The target is sophorolipid acetyltransferase from Starmerella bombicola.

Target sequence: MVVNSSKDPQNKGMTPRKEIDQEMVSWAKKNLKNTPGNENYEKMVSGVPYNPYDPDLMFRALATSEKVREFNTIASESRTFESNHAAYIKKVEILKDTFGQTKDIVWLTAPFSVDFGFNISVGEHFYANFNVCFLDSAPIIFGDEVIVGPNTTFVTATHPISPEKRARRIVYALPIKVGNNVWIGANVTVLPGVTIGDGSTIAAGAVVREDVPPRTVVGGVPARILKHIPEEDPDEAEGEELEFLLPVEMNVNTANQKV

Starting nanobody, numbered sequentially along the chain: QVQLQESGGGLVQPGGSLRLSCIASGRTLDDFVLGWFRQVPGKERTFVSGIIWIDGDTYYVNSVKGRFTISRDRAKNTVYLQMNSLKPEDTAVYYCAAVDMFTREGYWGQGTQVTVSS

This is the structural model for those sequences.
Amino acid sequence: MVVNSSKDPQNKGMTPRKEIDQEMVSWAKKNLKNTPGNENYEKMVSGVPYNPYDPDLMFRALATSEKVREFNTIASESRTFESNHAAYIKKVEILKDTFGQTKDIVWLTAPFSVDFGFNISVGEHFYANFNVCFLDSAPIIFGDEVIVGPNTTFVTATHPISPEKRARRIVYALPIKVGNNVWIGANVTVLPGVTIGDGSTIAAGAVVREDVPPRTVVGGVPARILKHIPEEDPDEAEGEELEFLLPVEMNVNTANQKV
Amino acid sequence: QVQLQESGGGLVQPGGSLRLSCIASGRTLDDFVLGWFRQVPGKERTFVSGIIWIDGDTYYVNSVKGRFTISRDRAKNTVYLQMNSLKPEDTAVYYCAAVDMFTREGYWGQGTQVTVSS
């Protein structure tokens, strides 16, 4: 189980970093709302060991947990379209208030879990099924047209594998980046520092510990390349039997549109 | 389970000082982070200063560093906020808050008004 960083550059995420990532700090300050305004946050998004009990951080996590609890417990009191629509509108408002950055169309099927919320950035047409978990101690950044299956976990927070370093309470986090038009299946775990390229598919049950190239299907524990997805002529395109949910089946999102 | 009672607010002139107190009761505080927030009408509460109870480590938002000092008295289960060199922009309702580091259960006081004006 020991990670060998000398033979696998993709495992670089299992070592804490020593220097602040100024590009990520600048990006986060510009693009994410509700973030802490302190040096500990800069360490947090940079992969440098940080204090997880920083009071500013702890109280923001508490505020987020209250928003998430509200989202997860909203129910329509009647079976009318009006009551169902009102519930959808309220849930979407909570999502946009909880995530650090969203665009117009965003949806998650309740319940979901996050640590902070403010480190999550989603693109247009983000859809996730139920029981998705975001451990967003570092940024989790999604492009446009991302679909996430149920029970999938994005993990940015980590500890050294050395028990001596863990006894010193070292905690750090590495960002996860997901490109455009990515389909992440059910029961997937995405590990710290992973980048998933545009157009890729993550098969159900995978544990993704390494970067995924664009237009690639990966699966398994640990995930490995299963096949590459060739580009198709849009006029002649037919779907492969790799899709578990069609985007249109998930596109019921009138909650983000003006009536 | 944790009750927080603030005191010490009031009206002061710019450049003046106030000391806020927050008495905690109901449980021991060893697992808690305590802090001060402030709220201007129409806006959300914002973090001012915090202290990790067990070790006494202190934290401040940049706008109050050097002017405000948070401290604790373990025997009295009390957190203090010494506010010096007060400015009109420090005018707000100040809330004491506590969160359990492990369960993430949170508690708030009732608030105390601080007004800085000539």

Nothing here has been measured: every structure and every effect on binding is a computed prediction.

## Three replacements in CDR3

What happens if the binder's Val99 to Ser, Met101 to Phe and Gly106 to Tyr are combined? The design is expected to be a weaker binder, so the starting nanobody remains the parent sequence.

Val99 lies against the target's Met58, Phe59 and Leu62, whereas serine reaches only Phe59. Phe101 adds the target's Met58 to its Tyr53 contact, and Tyr106 meets Leu62 and hydrogen-bonds to Glu66, but the binder's Arg104 loses a salt bridge to the target's Asp115. Poorer coverage of the hydrophobic patch may outweigh the gains, though no single replacement can be blamed.

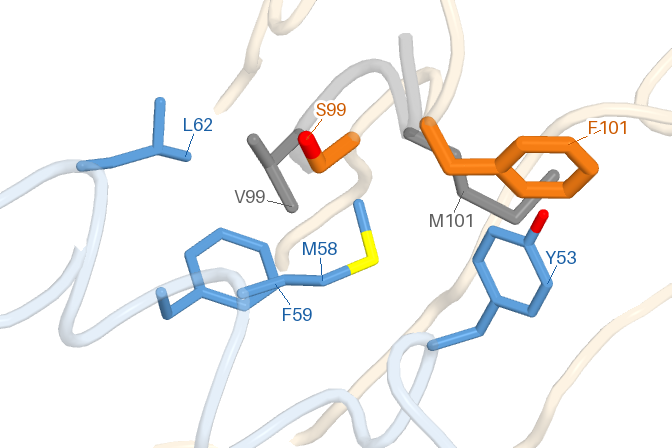
Val99 to Ser and Met101 to Phe, with old side chains in gray, new ones in orange, and the target's Tyr53, Met58, Phe59 and Leu62 in blue. The close-ups each come from a single predicted structure, whose polar contacts are dashed; the description keeps to bonds found in a majority of the models.

## Positions 35 and 59

How does the binder fare with Gly35 to Tyr in CDR1 and Tyr59 to Glu in CDR2? Its predicted binding is about the same, and the parent sequence stays.

The nanobody settles into a shifted position. Tyr35 touches the target's Met58 and hydrogen-bonds to the backbone of its Tyr53. Glu59 keeps tyrosine's contact with the target's Pro55 but gives up Asp54 and a hydrogen bond to Asn51. Gains and losses appear to cancel.

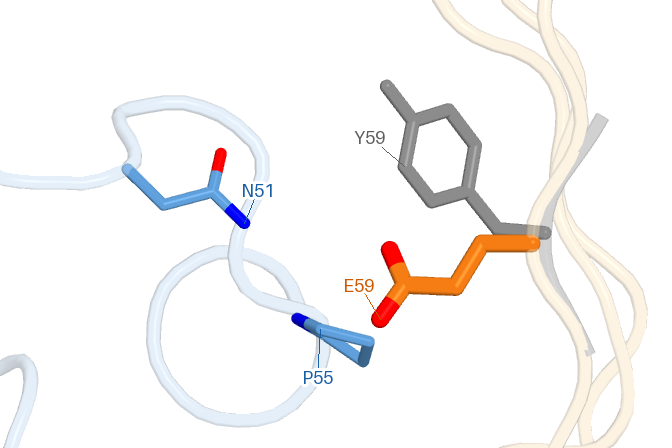
Tyr59 to Glu near the target's Asn51 and Pro55, with the old binder laid onto the new pose.

## Position 52

Does Ile52 to Val, in the binder's CDR2, make a difference? It is expected to hurt and is dropped.

Isoleucine rests against the target's Tyr53 and Pro55. Valine, one carbon smaller, only grazes Tyr53, which suggests that the extra reach is needed to cover these rings.

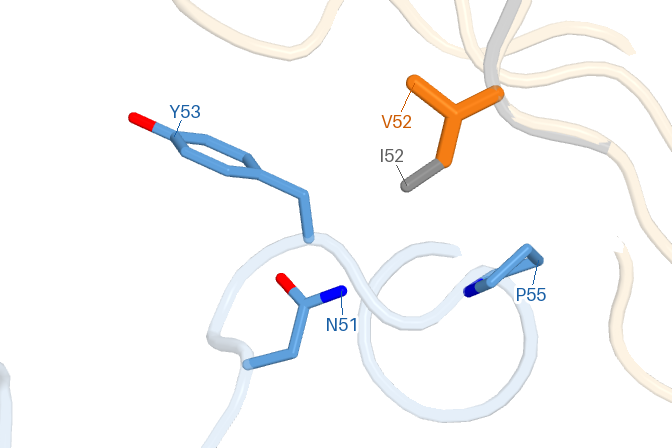
Ile52 to Val beside the target's Asn51, Tyr53 and Pro55.

## Tyrosine at 99

What does Val99 to Tyr do in the binder's CDR3? A weaker binder is expected, so valine stays.

Both side chains touch the target's Met58, Phe59 and Leu62, so the contacts do not explain the decline. A rigid ring with a polar tip may fit this patch less comfortably.

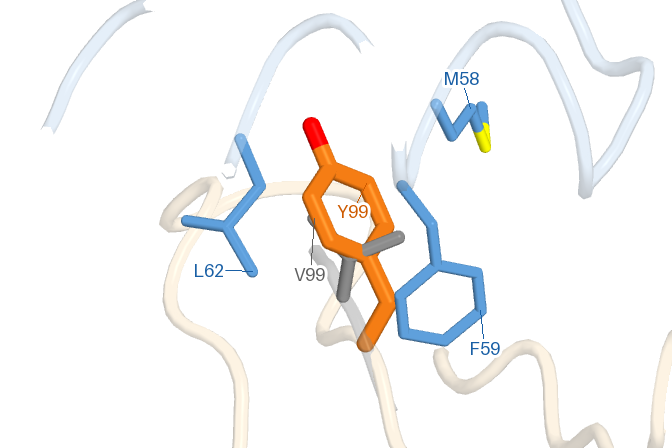
Val99 to Tyr against the target's Met58, Phe59 and Leu62.

## Tryptophan at 33

How does the binder's CDR1 respond to Val33 to Trp? This replacement is expected to hurt badly and is discarded.

Valine sits against the target's Pro55. With tryptophan, the model cannot place the binder reliably, perhaps because the double ring overfills the space.

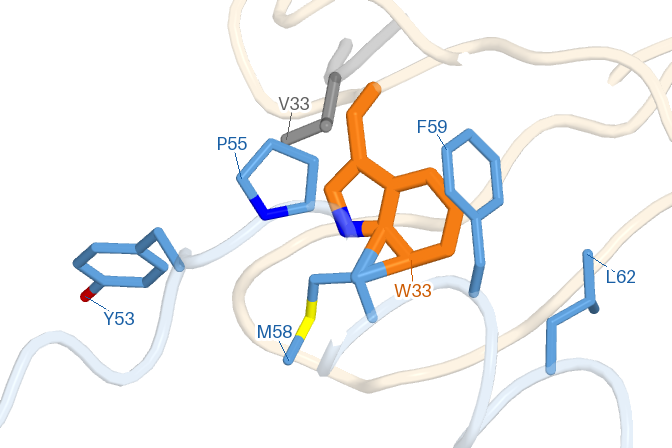
Val33 to Trp near the target's Tyr53, Pro55, Met58, Phe59 and Leu62.

## A replacement in each loop

What follows from the binder's Val33 to Met, Ile52 to Arg and Val99 to Met together? The design is expected to be a much weaker binder than the parent sequence, which stands.

The original branched residues cover the target's Tyr53, Pro55, Met58, Phe59 and Leu62. Their replacements are longer and more flexible, and arginine brings a charge to a largely nonpolar surface. No dependable complex emerges, and their individual effects cannot be separated.

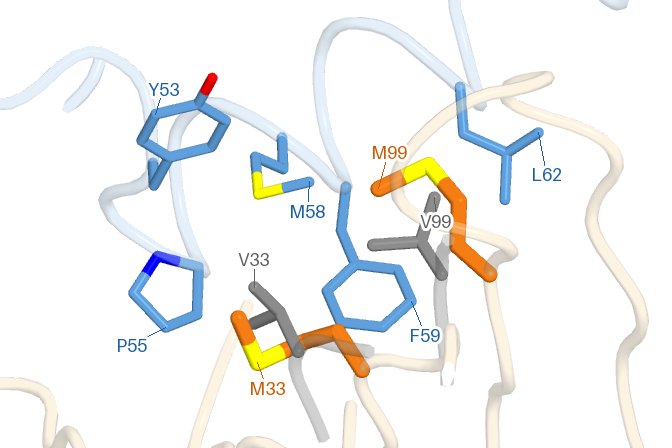
Val99 to Met and Val33 to Met near the target's Tyr53, Pro55, Met58, Phe59 and Leu62.

## Position 100

Does Asp100 to Asn, in the binder's CDR3, matter? It is expected neither to help nor to hurt, and aspartate stays.

Either residue only brushes the target's Met58, so removing the charge probably changes little at the interface.

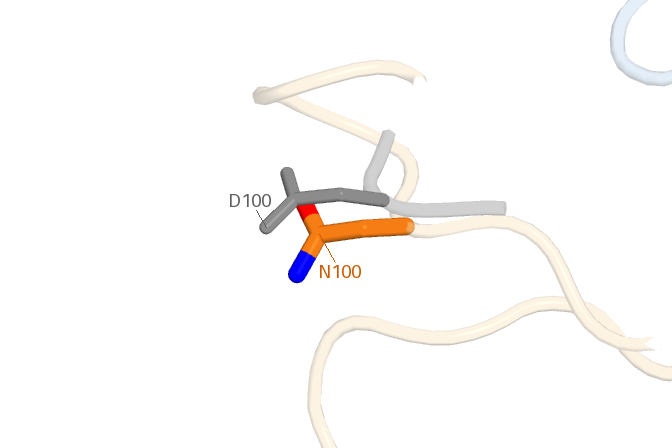
Asp100 to Asn, with no target residue close enough to be drawn.

## Lysine at 35

What is the effect of Gly35 to Lys on the binder? A much weaker binder is expected, and glycine is retained.

Glycine lies just within reach of the target's Phe59. Lysine yields no trustworthy arrangement of the two proteins, possibly because it would bury a long, charged side chain between them.

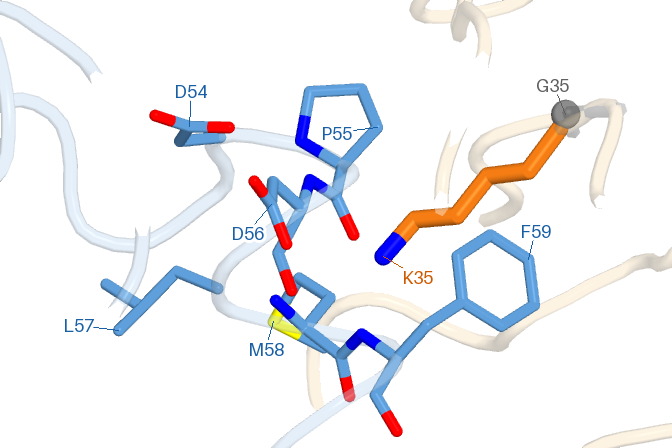
Gly35 to Lys, laid onto the parent sequence's pose, beside the target's Asp54 through Phe59.

## Tryptophan at 99

And Val99 to Trp in the binder? It is expected to hurt severely, leaving the parent sequence unchanged.

Valine's fit against the target's Met58, Phe59 and Leu62 gives way to a complex too uncertain to interpret. Taken with the milder decline for tyrosine, this suggests that aromatic bulk is harder to accommodate here as it grows.

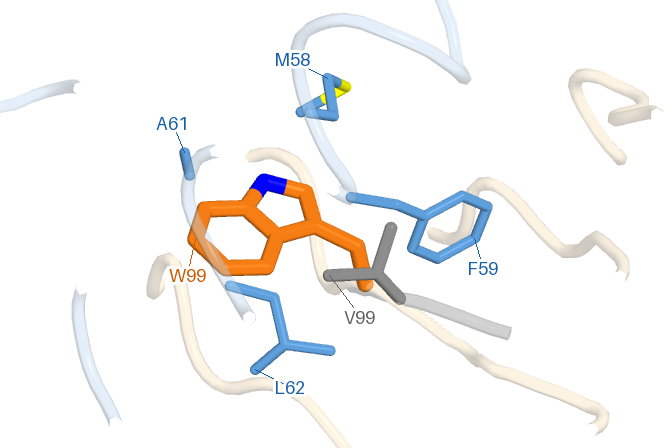
Val99 to Trp near the target's Met58, Phe59, Ala61 and Leu62.

## Positions 51 and 106

What comes of pairing Ile51 to Leu in the binder's CDR2 with Gly106 to Glu in CDR3? The design is expected to be a stronger binder and becomes the parent sequence.

Residue 51 stays at the fringe of the target's Pro55. Glu106 lies against the target's Leu62, which glycine hardly reached. The binder's Arg104 trades its salt bridge for contact with Leu62, its Val33 reaches the target's Met58, and its Asn62 hydrogen-bonds to the target's Gly37 backbone. Fuller coverage may explain the gain, which belongs to the pair.

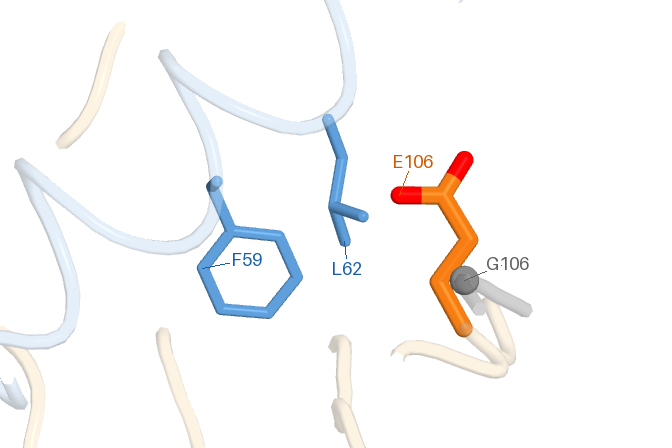
Gly106 to Glu beside the target's Phe59 and Leu62.

## Phenylalanine at 59

How does Tyr59 to Phe affect the binder's CDR2? It is expected to help and is carried forward.

Tyrosine touches the target's Asn40, Asp54 and Pro55 and hydrogen-bonds to Asn51. Phenylalanine lacks the hydroxyl but lies against Asn51, Asp54 and Pro55. The hydrogen bond seems dispensable, perhaps because it does not repay the cost of taking the hydroxyl out of water.

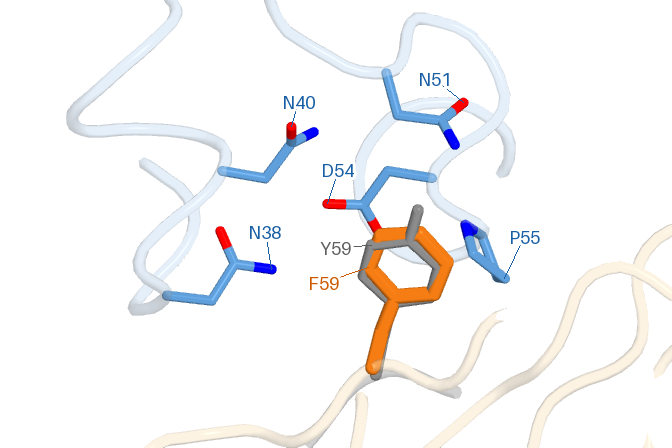
The binder's Tyr59 to Phe among the target's Asn38, Asn40, Asn51, Asp54 and Pro55.

## Positions 51, 99 and 101

What if the binder takes Leu51 to Ile, Val99 to Leu and Met101 to Leu? A stronger binder is expected, and this design becomes the parent sequence.

Residue 51 regains its original identity and remains peripheral. Leu99 keeps the target's Met58 and Phe59 but lets go of Leu62, while residue 101 moves from Tyr53 to Met58. The binder's Ile52 gains contact with the target's Pro55, its Asp57 hydrogen-bonds to Asn51, and its Lys65 forms a salt bridge with Glu39. The leucines may seat the whole binder better, though none of the replacements is tested alone.

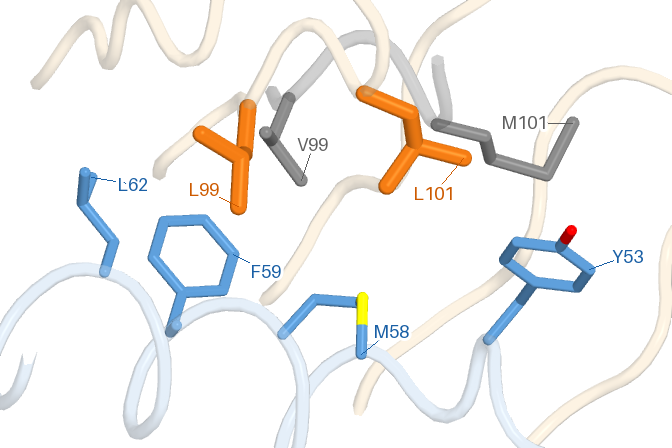
Val99 to Leu and Met101 to Leu near the target's Tyr53, Met58, Phe59 and Leu62.

## Positions 34 and 106

Do the binder's Leu34 to Val and Glu106 to Gln change the picture? Binding is expected to stay about level, and neither is kept.

Residue 34, in CDR1, only skims the target's Pro55 either way. Glutamine preserves the contact with the target's Leu62 and removes a negative charge near its Glu66. That repulsion therefore seems minor, unless the valine masks a benefit.

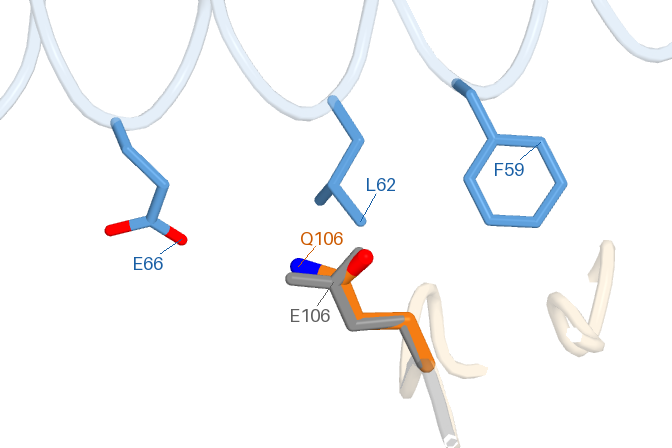
Glu106 to Gln near the target's Phe59, Leu62 and Glu66.

## Position 50

What does Gly50 to Ala do in the binder's CDR2? The design is expected to be a far weaker binder and is set aside.

The added methyl group meets the target's Pro55, which glycine scarcely reached. However, the binder's Ile52 loses both Tyr53 and Pro55, and its Asp57 loses the hydrogen bond to the target's Asn51. The methyl probably acts as a wedge, gaining a contact at its neighbors' expense.

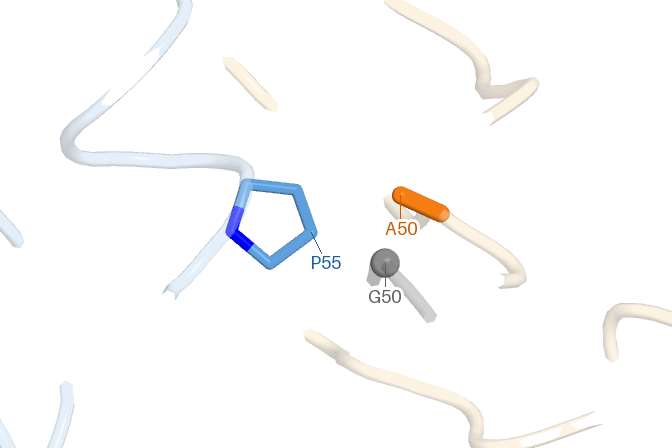
Gly50 to Ala beside the target's Pro55.

## Phenylalanine at 35

How does Gly35 to Phe work out for the binder? It is expected to hurt greatly, so glycine stays.

Glycine sits at the edge of the target's Phe59, and with phenylalanine the model finds no convincing placement. Crowding is plausible, but size alone cannot be the rule: tyrosine was tolerated in an earlier background, with Glu59, a shifted pose and a hydrogen bond that phenylalanine cannot make.

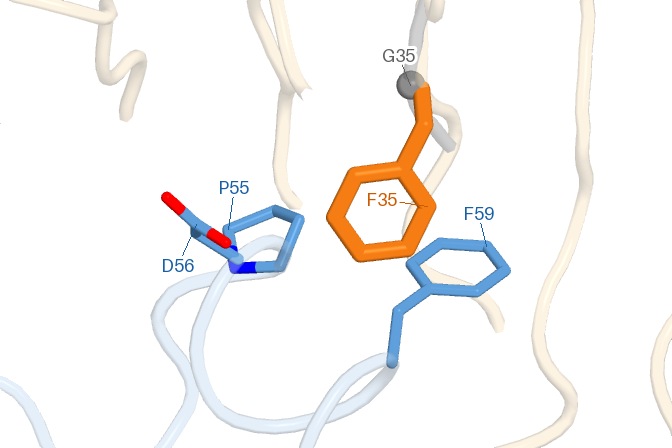
Gly35 to Phe, laid onto the parent sequence's pose, near the target's Pro55, Asp56 and Phe59.

## Positions 33, 98 and 104

What results from the binder's Val33 to Gly, Ala98 to Ile and Arg104 to Val? A much weaker binder is expected, and the parent sequence stands.

Gly33 gives up most of valine's contact with the target's Pro55. In CDR3, Ile98 remains as marginal to the target's Phe59 as alanine was, while Val104 gains contact with Leu62. A gap over Pro55 could contribute, but the combination leaves the cause open.

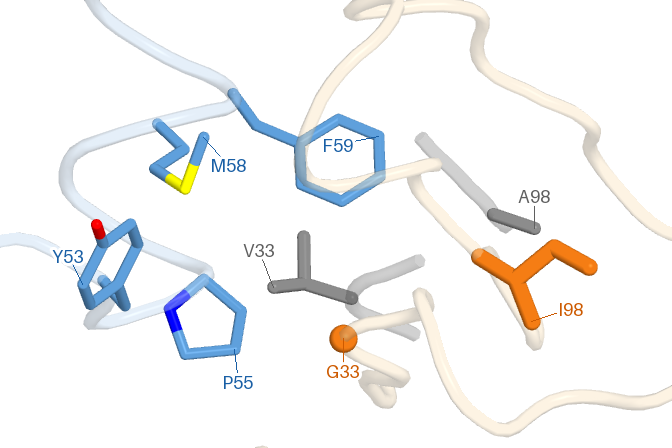
Val33 to Gly and Ala98 to Ile near the target's Tyr53, Pro55, Met58 and Phe59.

## What the predictions favor

The best design carries Tyr59 to Phe, Val99 to Leu, Met101 to Leu and Gly106 to Glu. It is expected to be a much stronger binder than the starting nanobody, and its interface is modelled with confidence.

Its sequence: QVQLQESGGGLVQPGGSLRLSCIASGRTLDDFVLGWFRQVPGKERTFVSGIIWIDGDTFYVNSVKGRFTISRDRAKNTVYLQMNSLKPEDTAVYYCAALDLFTREEYWGQGTQVTVSS

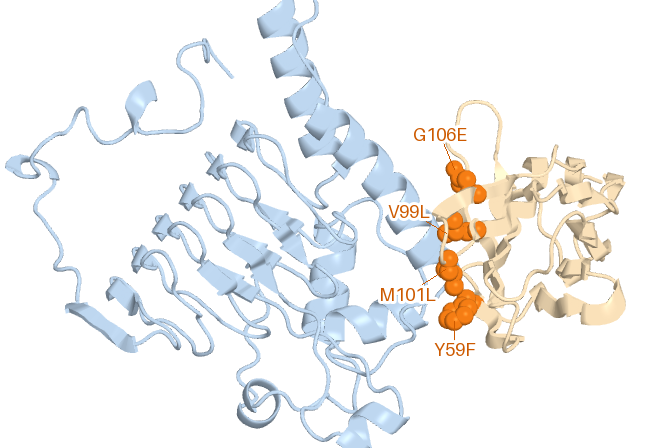
The whole final complex, with the target in pale blue, the binder in pale orange and side chains that differ from the start as orange spheres.

The predictions favor a close, mostly hydrophobic fit around the target's Pro55, Met58 and Phe59. The binder's Val33, Phe47, Ile52 and Phe59 surround Pro55, with isoleucine preferred to valine at 52 and phenylalanine to tyrosine at 59. Medium aliphatic side chains suit positions 99 and 101, where leucines cover the target's Met58. The binder's Phe37, Ala97, Leu99 and Trp108 enclose the target's Phe59.

At the rim, Glu or Gln at binder position 106 can reach the target's Leu62. The binder's Asp57, Asn62 and Lys65 make polar links to the target's Asn51, Gly37 and Glu39, respectively.

The predictions argue against aromatic rings at binder position 99, tryptophan at 33, lysine or phenylalanine at 35, and even a methyl group at 50. Glycine is the safest choice at both 35 and 50, where leaving room appears to let neighboring side chains reach the target.